User: My target is a GCN5-related N-acetyltransferase from Alphaproteobacteria. Where does this 93-residue minibinder sit on it?

Target sequence: MTDTLSIRLARETDTDACADILNEWIDARDWMPRIHTQQAVRDFYRDYVFPQRDLYVVGDPPVGFMALDPDDDCVTALYLAQTGRGLGKRFLEFAKTGRRVLRLWTFQANTRARAFYQREGFREERRTDGDNEEGLPDILLRWDAA

Starting binder: MYAHNVKWEQIQWFGFELFEEFKEHLSTLDLTEEDQKELRKLWNEAIRELLKEFRKELGGNPTDEQVEEIFKAMKELNKKMFKVADEYKEIKQ

Computed backbone of the complex, before any changes:
């Protein structure tokens, strides 16, 4: 497997791997509630996310993915099965290219992600006390091009 | 290292619930799999366009009142798509 991972648009056949990465992320964290079944998440990615969002992956089979809203400057999902390889930074640089602003939400409890986004130039724009399906405090983070 | 757009994810899951209702309706119409695939494609295109317009107008951080507005519009679109599917069945007969 090469160490030079190319970010590419997902194929439909990549969607199960993307959903599996997310499902494993959810189940690995005691503070994350399981709202949708694992199969519902797979069906959601195959039948709803893939037709409607720009879904980017690295690896074959995928070991990380990012969903971008093509009409909004928002990262709607960023999940990695493998960490410590700089993939998160690579995805964010990809998303920043050609944009003046980029936004994303993350849970307040996700302290590693918050530290990562701060290092990548994101700053807090606002937060909520749990105005989401999970009922968990979250933060809206914003990056601005120089 | 994980992003989660909470308000828009909630809206997308609501859309998925409506899509499941639409697929169930299609199954009652005695359509070929190819016809159902075409109607699912039309549904996805319609909802994507609707949500694109709301995202342009409201950005990534709608208020609760704005989310309710979006939900209402999505329900109305789903009702229209039920009619589109019913008319498709009539034409194919």
């Amino acid at each position: 497997m090469t160490d030079t991972l190319s970010i590419r648009l997902a194929r439909e056949t990549d969607t199960d791997a993307c959903a599996d990465i997310l499902n494993e992320w959810i189940d690995a964290r005691d503070w994350m509630p399981r709202i949708h079944t694992q199969q519902a998440v797979r069906d959601f990615y195959r039948d709803y996310v893939f037709p409607q969002r720009d879904l980017y992956v690295v690896g074959d089979p995928p070991v990380g993915f990012m969903a971008l809203d093509p009409d909004d400057d928002c990262v709607t999902a960023l999940y990695l099965a493998q960490t410590g390889r700089g993939l998160g930074k690579r995805f964010l640089e990809f998303a920043k290219t050609g944009r003046r602003v980029l936004r994303l939400w993350t849970f307040q409890a996700n302290t590693r992600a918050r530290a990562f986004y701060q290092r990548e130039g994101f700053r807090e724009e606002r937060r909520t006390d749990g105005d989401n399906e999970e009922g968990l405090p979250d933060i809206l983070l914003r990056w601005d091009a120089a | 290292m994980y992003a989660h757009n909470v308000k828009w994810e909630q809206i997308q899951w609501f859309g998925f619930e409506l899509f499941e209702e639409f697929k169930e309706h299609l199954s009652t119409l005695d359509l070929t799999e190819e016809d159902q695939k075409e109607l699912r494609k039309l549904w996805n295109e319609a909802i994507r366009e609707l949500l694109k317009e709301f995202r342009k107008e409201l950005g990534g951080n709608p208020t609760d009142e704005q989310v309710e507005e979006i939900f209402k519009a999505m329900k109305e679109l789903n009702k229209k798509m039920f009619k589109v599917a019913d008319e498709y069945k009539e034409i194919k007969q």

Advisor: The site has two main parts. The binder's N-terminal loop lies along target strands carrying L78, Y79 and W105, while its first two helices cover a helical patch around target F44, D47 and Y48. The structures are predictions, and every verdict on binding is computed from their interfaces rather than measured. Each candidate is compared with the baseline, the best design so far.

User: What does the replacement N44->H do?

Advisor: It is predicted to strengthen binding greatly. In the binder's second helix, N44 rests against target P51 and hydrogen-bonds to Q52. Histidine keeps these interactions, adds a hydrogen bond to the backbone of target D47, and lies against Y48 and Q52. Its ring probably suits this spot by offering both a flat surface and polar atoms. H44 enters the baseline.

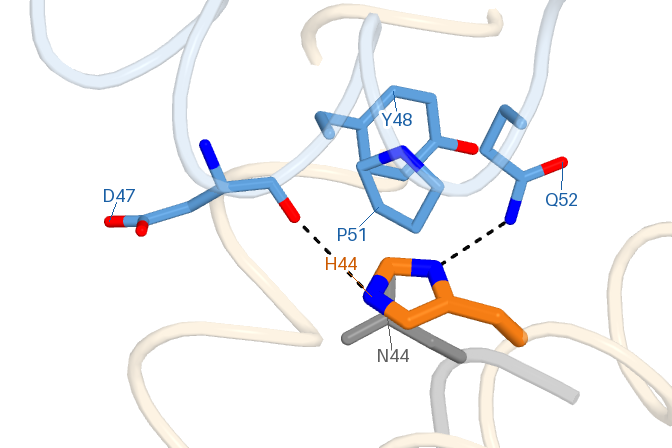
N44->H beside target D47, Y48, P51 and Q52, with the old side chain gray, the new one orange and target residues blue. Throughout, dashed lines are the polar contacts of just the one model drawn; the description keeps to bonds found in a majority of the models.

User: What about F16->I?

Advisor: Predicted affinity decreases sharply. F16, in the binder's first helix, covers target D43, F44 and Y48, whereas isoleucine misses D43. The binder also shifts, and its H4 loses a backbone hydrogen bond to target W105. A short, branched side chain seems a poor match for the surface the phenyl ring covers, so F16 stays.

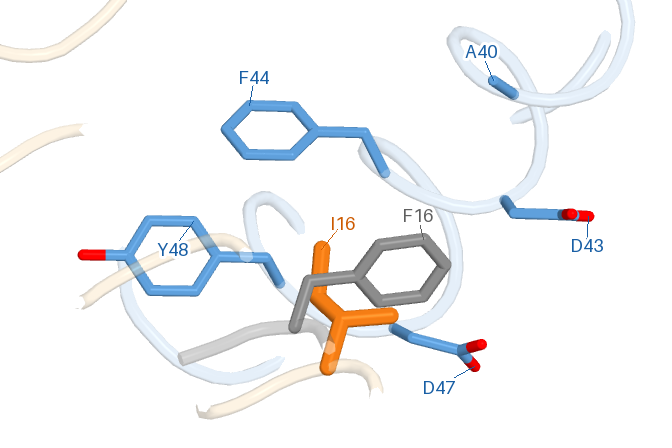
F16->I near target D43, F44, D47 and Y48.

User: How do Y2->F and Q12->D fare together?

Advisor: This candidate ranks better, and both replacements carry forward. In the binder's N-terminal loop, F2 keeps tyrosine's contact with target Y79, while adding contact with W25 and backbone hydrogen bonds to L78 and T106. In the first helix, D12 stays against target F44 and Y48 and forms a salt bridge with R53, which binder E9 gives up. Either a better-seated loop or the new charge pairing could be responsible.

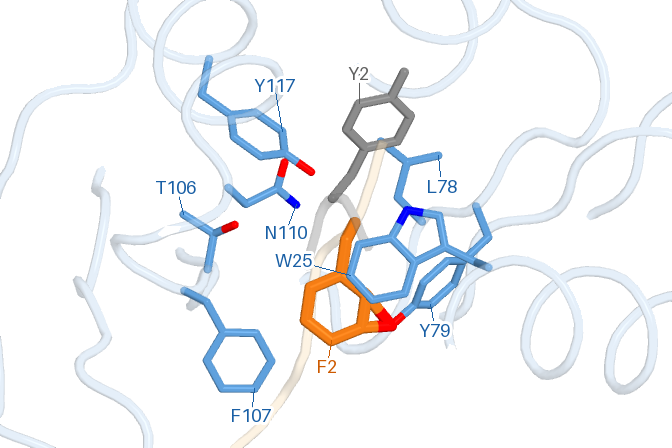
Y2->F among target W25, L78, Y79, T106 and Y117.

User: And W13->Q with I47->L?

Advisor: Computed binding goes down, so neither is kept. From the binder's first helix, W13 spans target H36, A40, V41 and F44, but glutamine only grazes H36. In the second helix, L47 makes firmer contact with target Y48 than isoleucine does. Binder F2 also loses its backbone hydrogen bonds to target T106 and Y117. Removing the broad indole ring is the likeliest cause, though the pairing leaves that unproven.

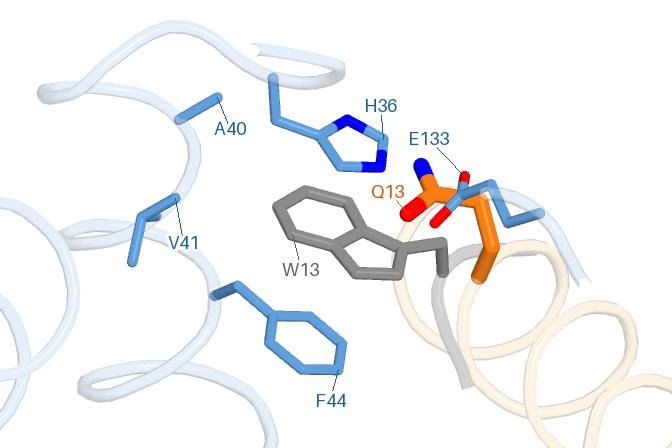
W13->Q facing target H36, A40, V41 and F44.

User: What happens with M1->Y and N61->M?

Advisor: Predicted affinity is about the same. At the binder's tip, tyrosine touches target L80 and F116 just as methionine does. Binder position 61, in the loop before the third helix, trades target R126 for W105. These look like roughly even exchanges, and the baseline stands.

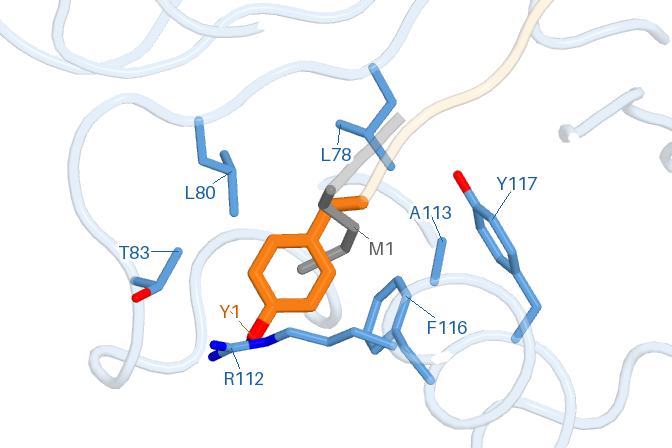
M1->Y near target L78, L80, F116 and Y117.

User: How about W13->L with N61->G?

Advisor: The pair is predicted to diminish binding greatly and is dropped. Leucine retains target F44 but loses H36, A40 and V41. Binder G61 replaces asparagine's packing against target R126 with a backbone hydrogen bond. Alongside the glutamine result, this suggests that binder position 13 needs breadth as well as hydrophobicity, although glycine may also contribute by loosening its loop.

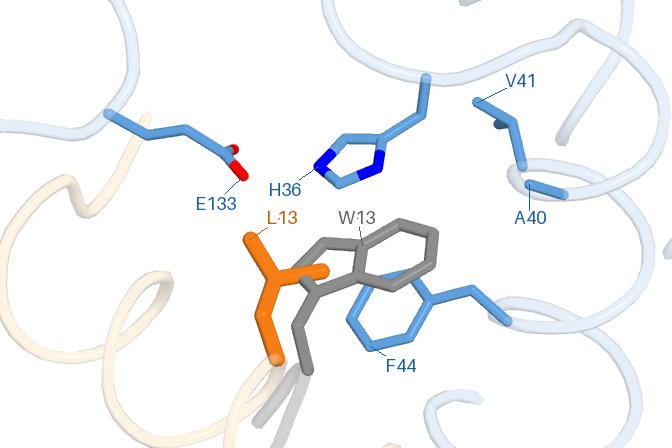
W13->L facing target H36, A40, V41 and F44.

User: What do F2->I and A3->V do?

Advisor: Computed binding hardly moves, although the binder's loop rearranges. I2 leaves target W25 for V75, A77 and L104, the surface binder A3 otherwise occupies, while V3 meets target W25 and F107. The loop apparently has another, comparable way to cover these hydrophobic surfaces. Neither replacement is adopted.

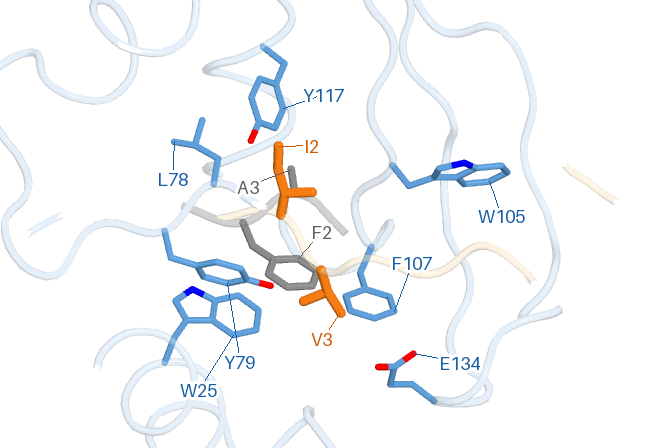
F2->I and A3->V among target W25, Y79, F107 and Y117.

User: What is the effect of G60->S?

Advisor: The candidate ranks level with the baseline, which keeps G60. This binder loop residue only brushes target W105, and serine adds an equally faint contact with L140. Its hydroxyl finds no steady partner on the target, which may explain the indifference.

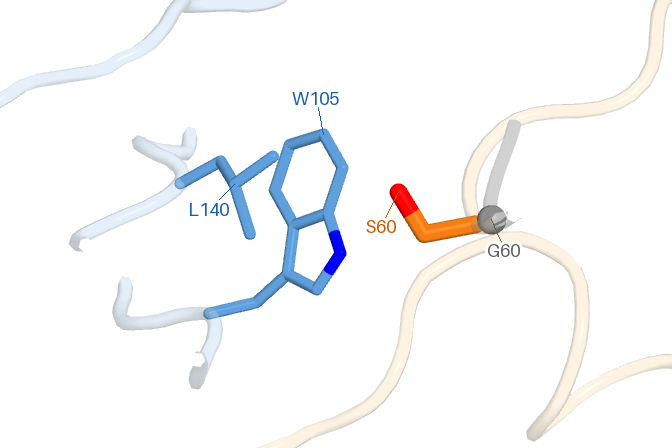
G60->S near target W105 and L140.

User: And T63->D?

Advisor: Predicted binding is essentially unchanged. Neither threonine nor aspartate at this binder loop position makes lasting contact with the target, so the added charge presumably has little to act on. T63 remains.

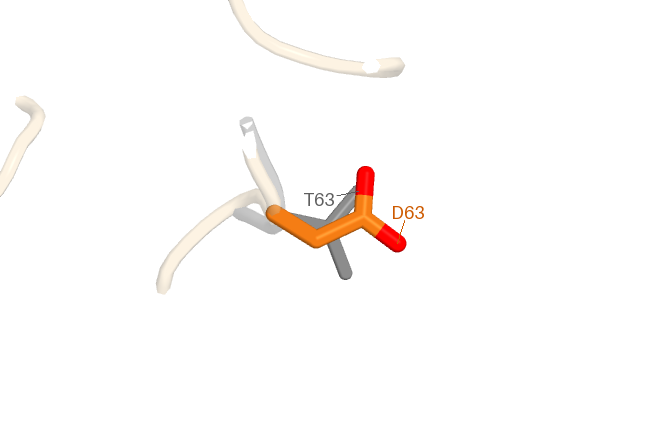
T63->D, with no target residue close enough to draw.

User: How does F2->I do alongside N61->E?

Advisor: It ranks about the same, and neither replacement is retained. Binder I2 still meets target Y79 and keeps the backbone hydrogen bond to T106, but loses interactions with W25, L78 and Y117. Binder E61 leaves target R126 to touch and hydrogen-bond with W105. The gains and losses might cancel, or each might simply matter little.

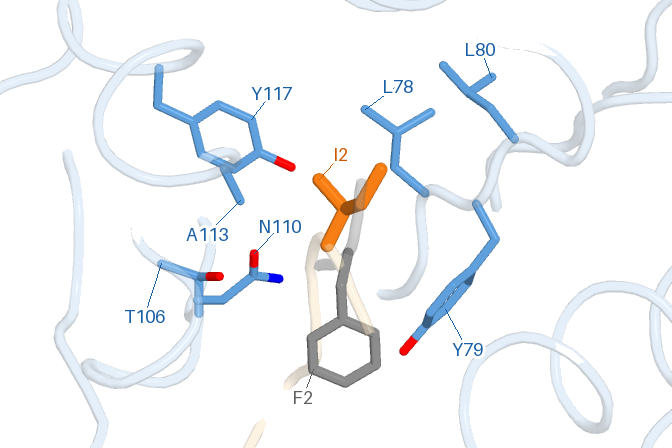
F2->I beside target L78, Y79, T106 and Y117.

User: What comes of F16->W?

Advisor: It is predicted to weaken binding severely, so the baseline keeps F16. Tryptophan still reaches target D43, F44 and Y48 but loses D47, and binder R48 parts from target P70. Those modest changes do not explain so large a drop. Since isoleucine also fares badly, the position seems to need the particular size and shape of phenylalanine.

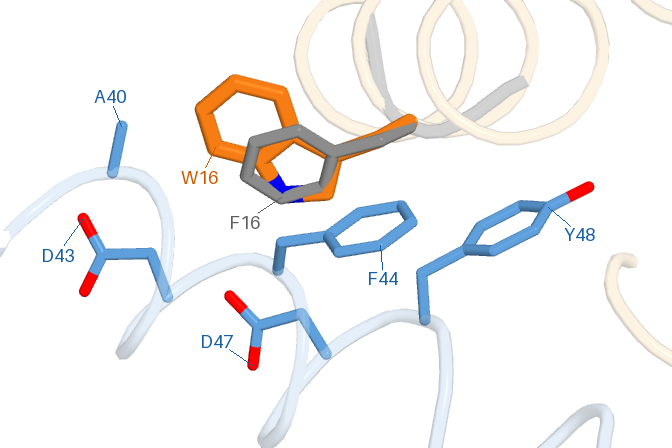
F16->W near target D43, F44, D47 and Y48.

User: What about M1->I?

Advisor: Computed binding holds steady, and M1 stays. Isoleucine sits against target L80 and F116, as methionine and tyrosine do. This patch appears to accept hydrophobic side chains of quite different shapes.

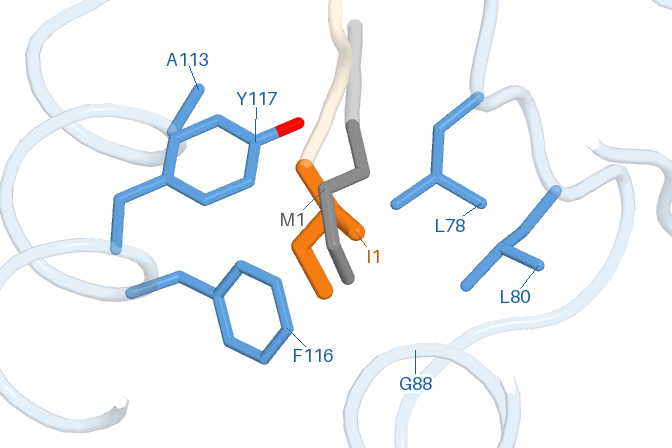
M1->I near target L78, L80, F116 and Y117.

User: And F2->I by itself?

Advisor: There is no appreciable change in predicted affinity. Here isoleucine preserves the contacts with target W25 and Y79 and the backbone hydrogen bonds to L78, T106 and Y117. Those bonds use the binder's main chain, which may be why an aromatic ring is dispensable. The baseline retains F2.

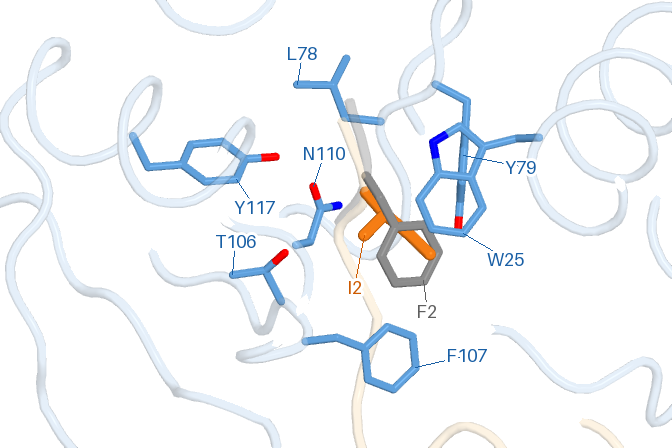
F2->I among target W25, L78, Y79, T106 and Y117.

User: How do N5->M and K7->R compare with the baseline?

Advisor: They rank about even with it and are set aside. In the binder's loop, methionine turns asparagine's glancing contacts with target C74 and T76 into closer packing, with no evident benefit. At the start of the first helix, arginine reproduces lysine's salt bridge to target D131, as expected when the positive charge is conserved.

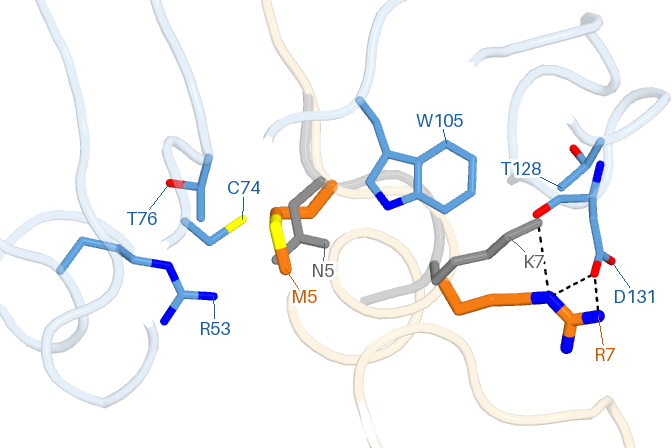
N5->M and K7->R near target C74, T76, W105 and D131.

User: What does N61->R do?

Advisor: Predicted binding stays much as it is. Where asparagine leans on target R126, arginine reaches W105 and D131, forming a salt bridge with D131 and a hydrogen bond to its backbone. It also brings a positive charge close to R126. That repulsion, or the cost of ordering a long side chain, may offset the additions. N61 is kept.

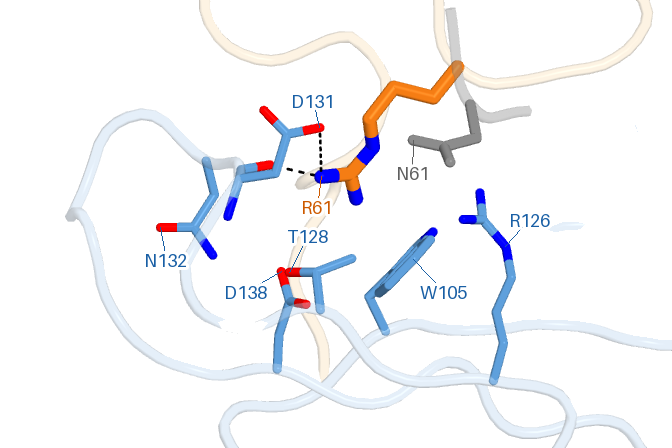
N61->R among target W105, R126 and D131.

User: And K7->W?

Advisor: Computed binding is roughly unaltered. The binder loses its salt bridge to target D131, and tryptophan merely skims W105. The bridge therefore seems to contribute little, as is common when water competes for the charges. K7 stays in the baseline.

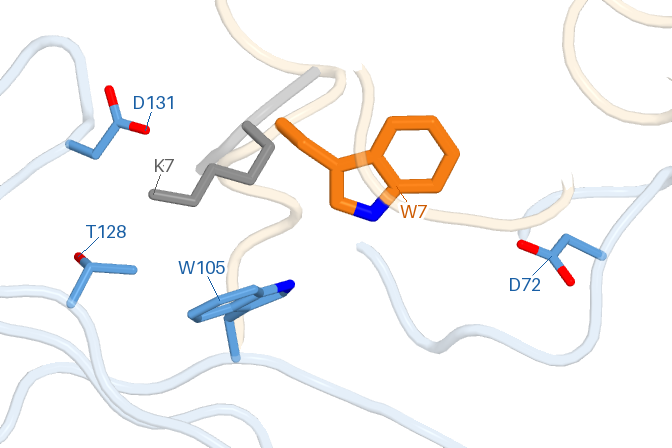
K7->W near target W105, T128 and D131.

User: What happens with V6->G?

Advisor: It is predicted to boost binding greatly, and G6 joins the baseline. Valine, just before the binder's first helix, presses against target W105 and N132, while glycine makes only faint contact. However, binder H4 gains a hydrogen bond to target D138, and binder E9 no longer sits close to the like charges of target E133 and E134. Glycine's small size and backbone freedom plausibly let neighboring residues settle more favorably.

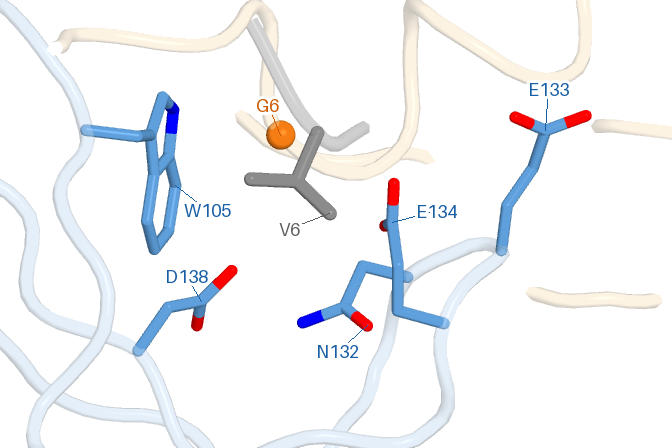
V6->G beside target W105, N132, E133, E134 and D138.

User: How about F2->N?

Advisor: It ranks on a par with the baseline, so F2 remains. Asparagine keeps the contacts with target W25 and Y79 and the backbone hydrogen bonds to T106 and Y117. It adds hydrogen bonds to target T106, N110 and the backbone of F107. These may only repay the cost of taking a polar amide out of water.

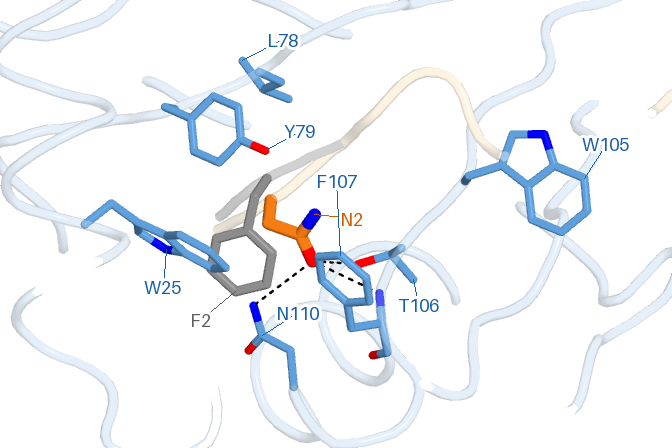
F2->N among target W25, Y79, T106, F107 and N110.

User: Which design ranks best overall?

Advisor: The one carrying Y2->F, V6->G, Q12->D and N44->H. It ranks far better than the start, and its interface is predicted with confidence.

Its sequence is: MFAHNGKWEQIDWFGFELFEEFKEHLSTLDLTEEDQKELRKLWHEAIRELLKEFRKELGGNPTDEQVEEIFKAMKELNKKMFKVADEYKEIKQ

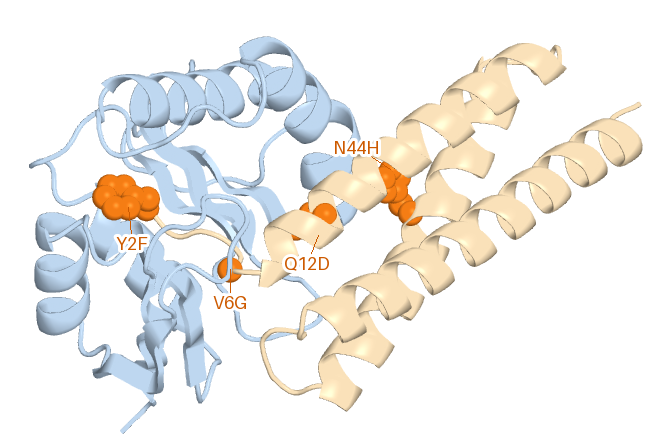
The whole complex, with the target pale blue, the binder pale orange and side chains that differ from the start as orange spheres.

User: What does this target want from a binder?

Advisor: Against the target's helical patch, the predictions favor well-fitted rings. Binder position 16 prefers phenylalanine over target D43, F44, D47 and Y48. Position 44 prefers histidine to asparagine, combining contact with target Y48 and hydrogen bonds to D47 and Q52. Tryptophan appears best at binder position 13, and aspartate at 12 can pair with target R53, though both conclusions rest on paired replacements.

Along the target's strands, the predictions favor a loop held by backbone hydrogen bonds, with glycine at binder position 6 and H4 within reach of target W105 and D138. Binder position 1 accepts several hydrophobic side chains, and position 2 accepts phenylalanine, isoleucine or asparagine. The candidates varying binder positions 5, 7, 60 and 63 make little difference, as does an extra salt bridge from position 61.

The things to avoid, on these predictions, are isoleucine or tryptophan at binder position 16, valine at 6, and probably smaller side chains at 13. Added contacts alone do not reliably raise predicted affinity, which seems to depend more on close fit at the helices and room for the loop to settle.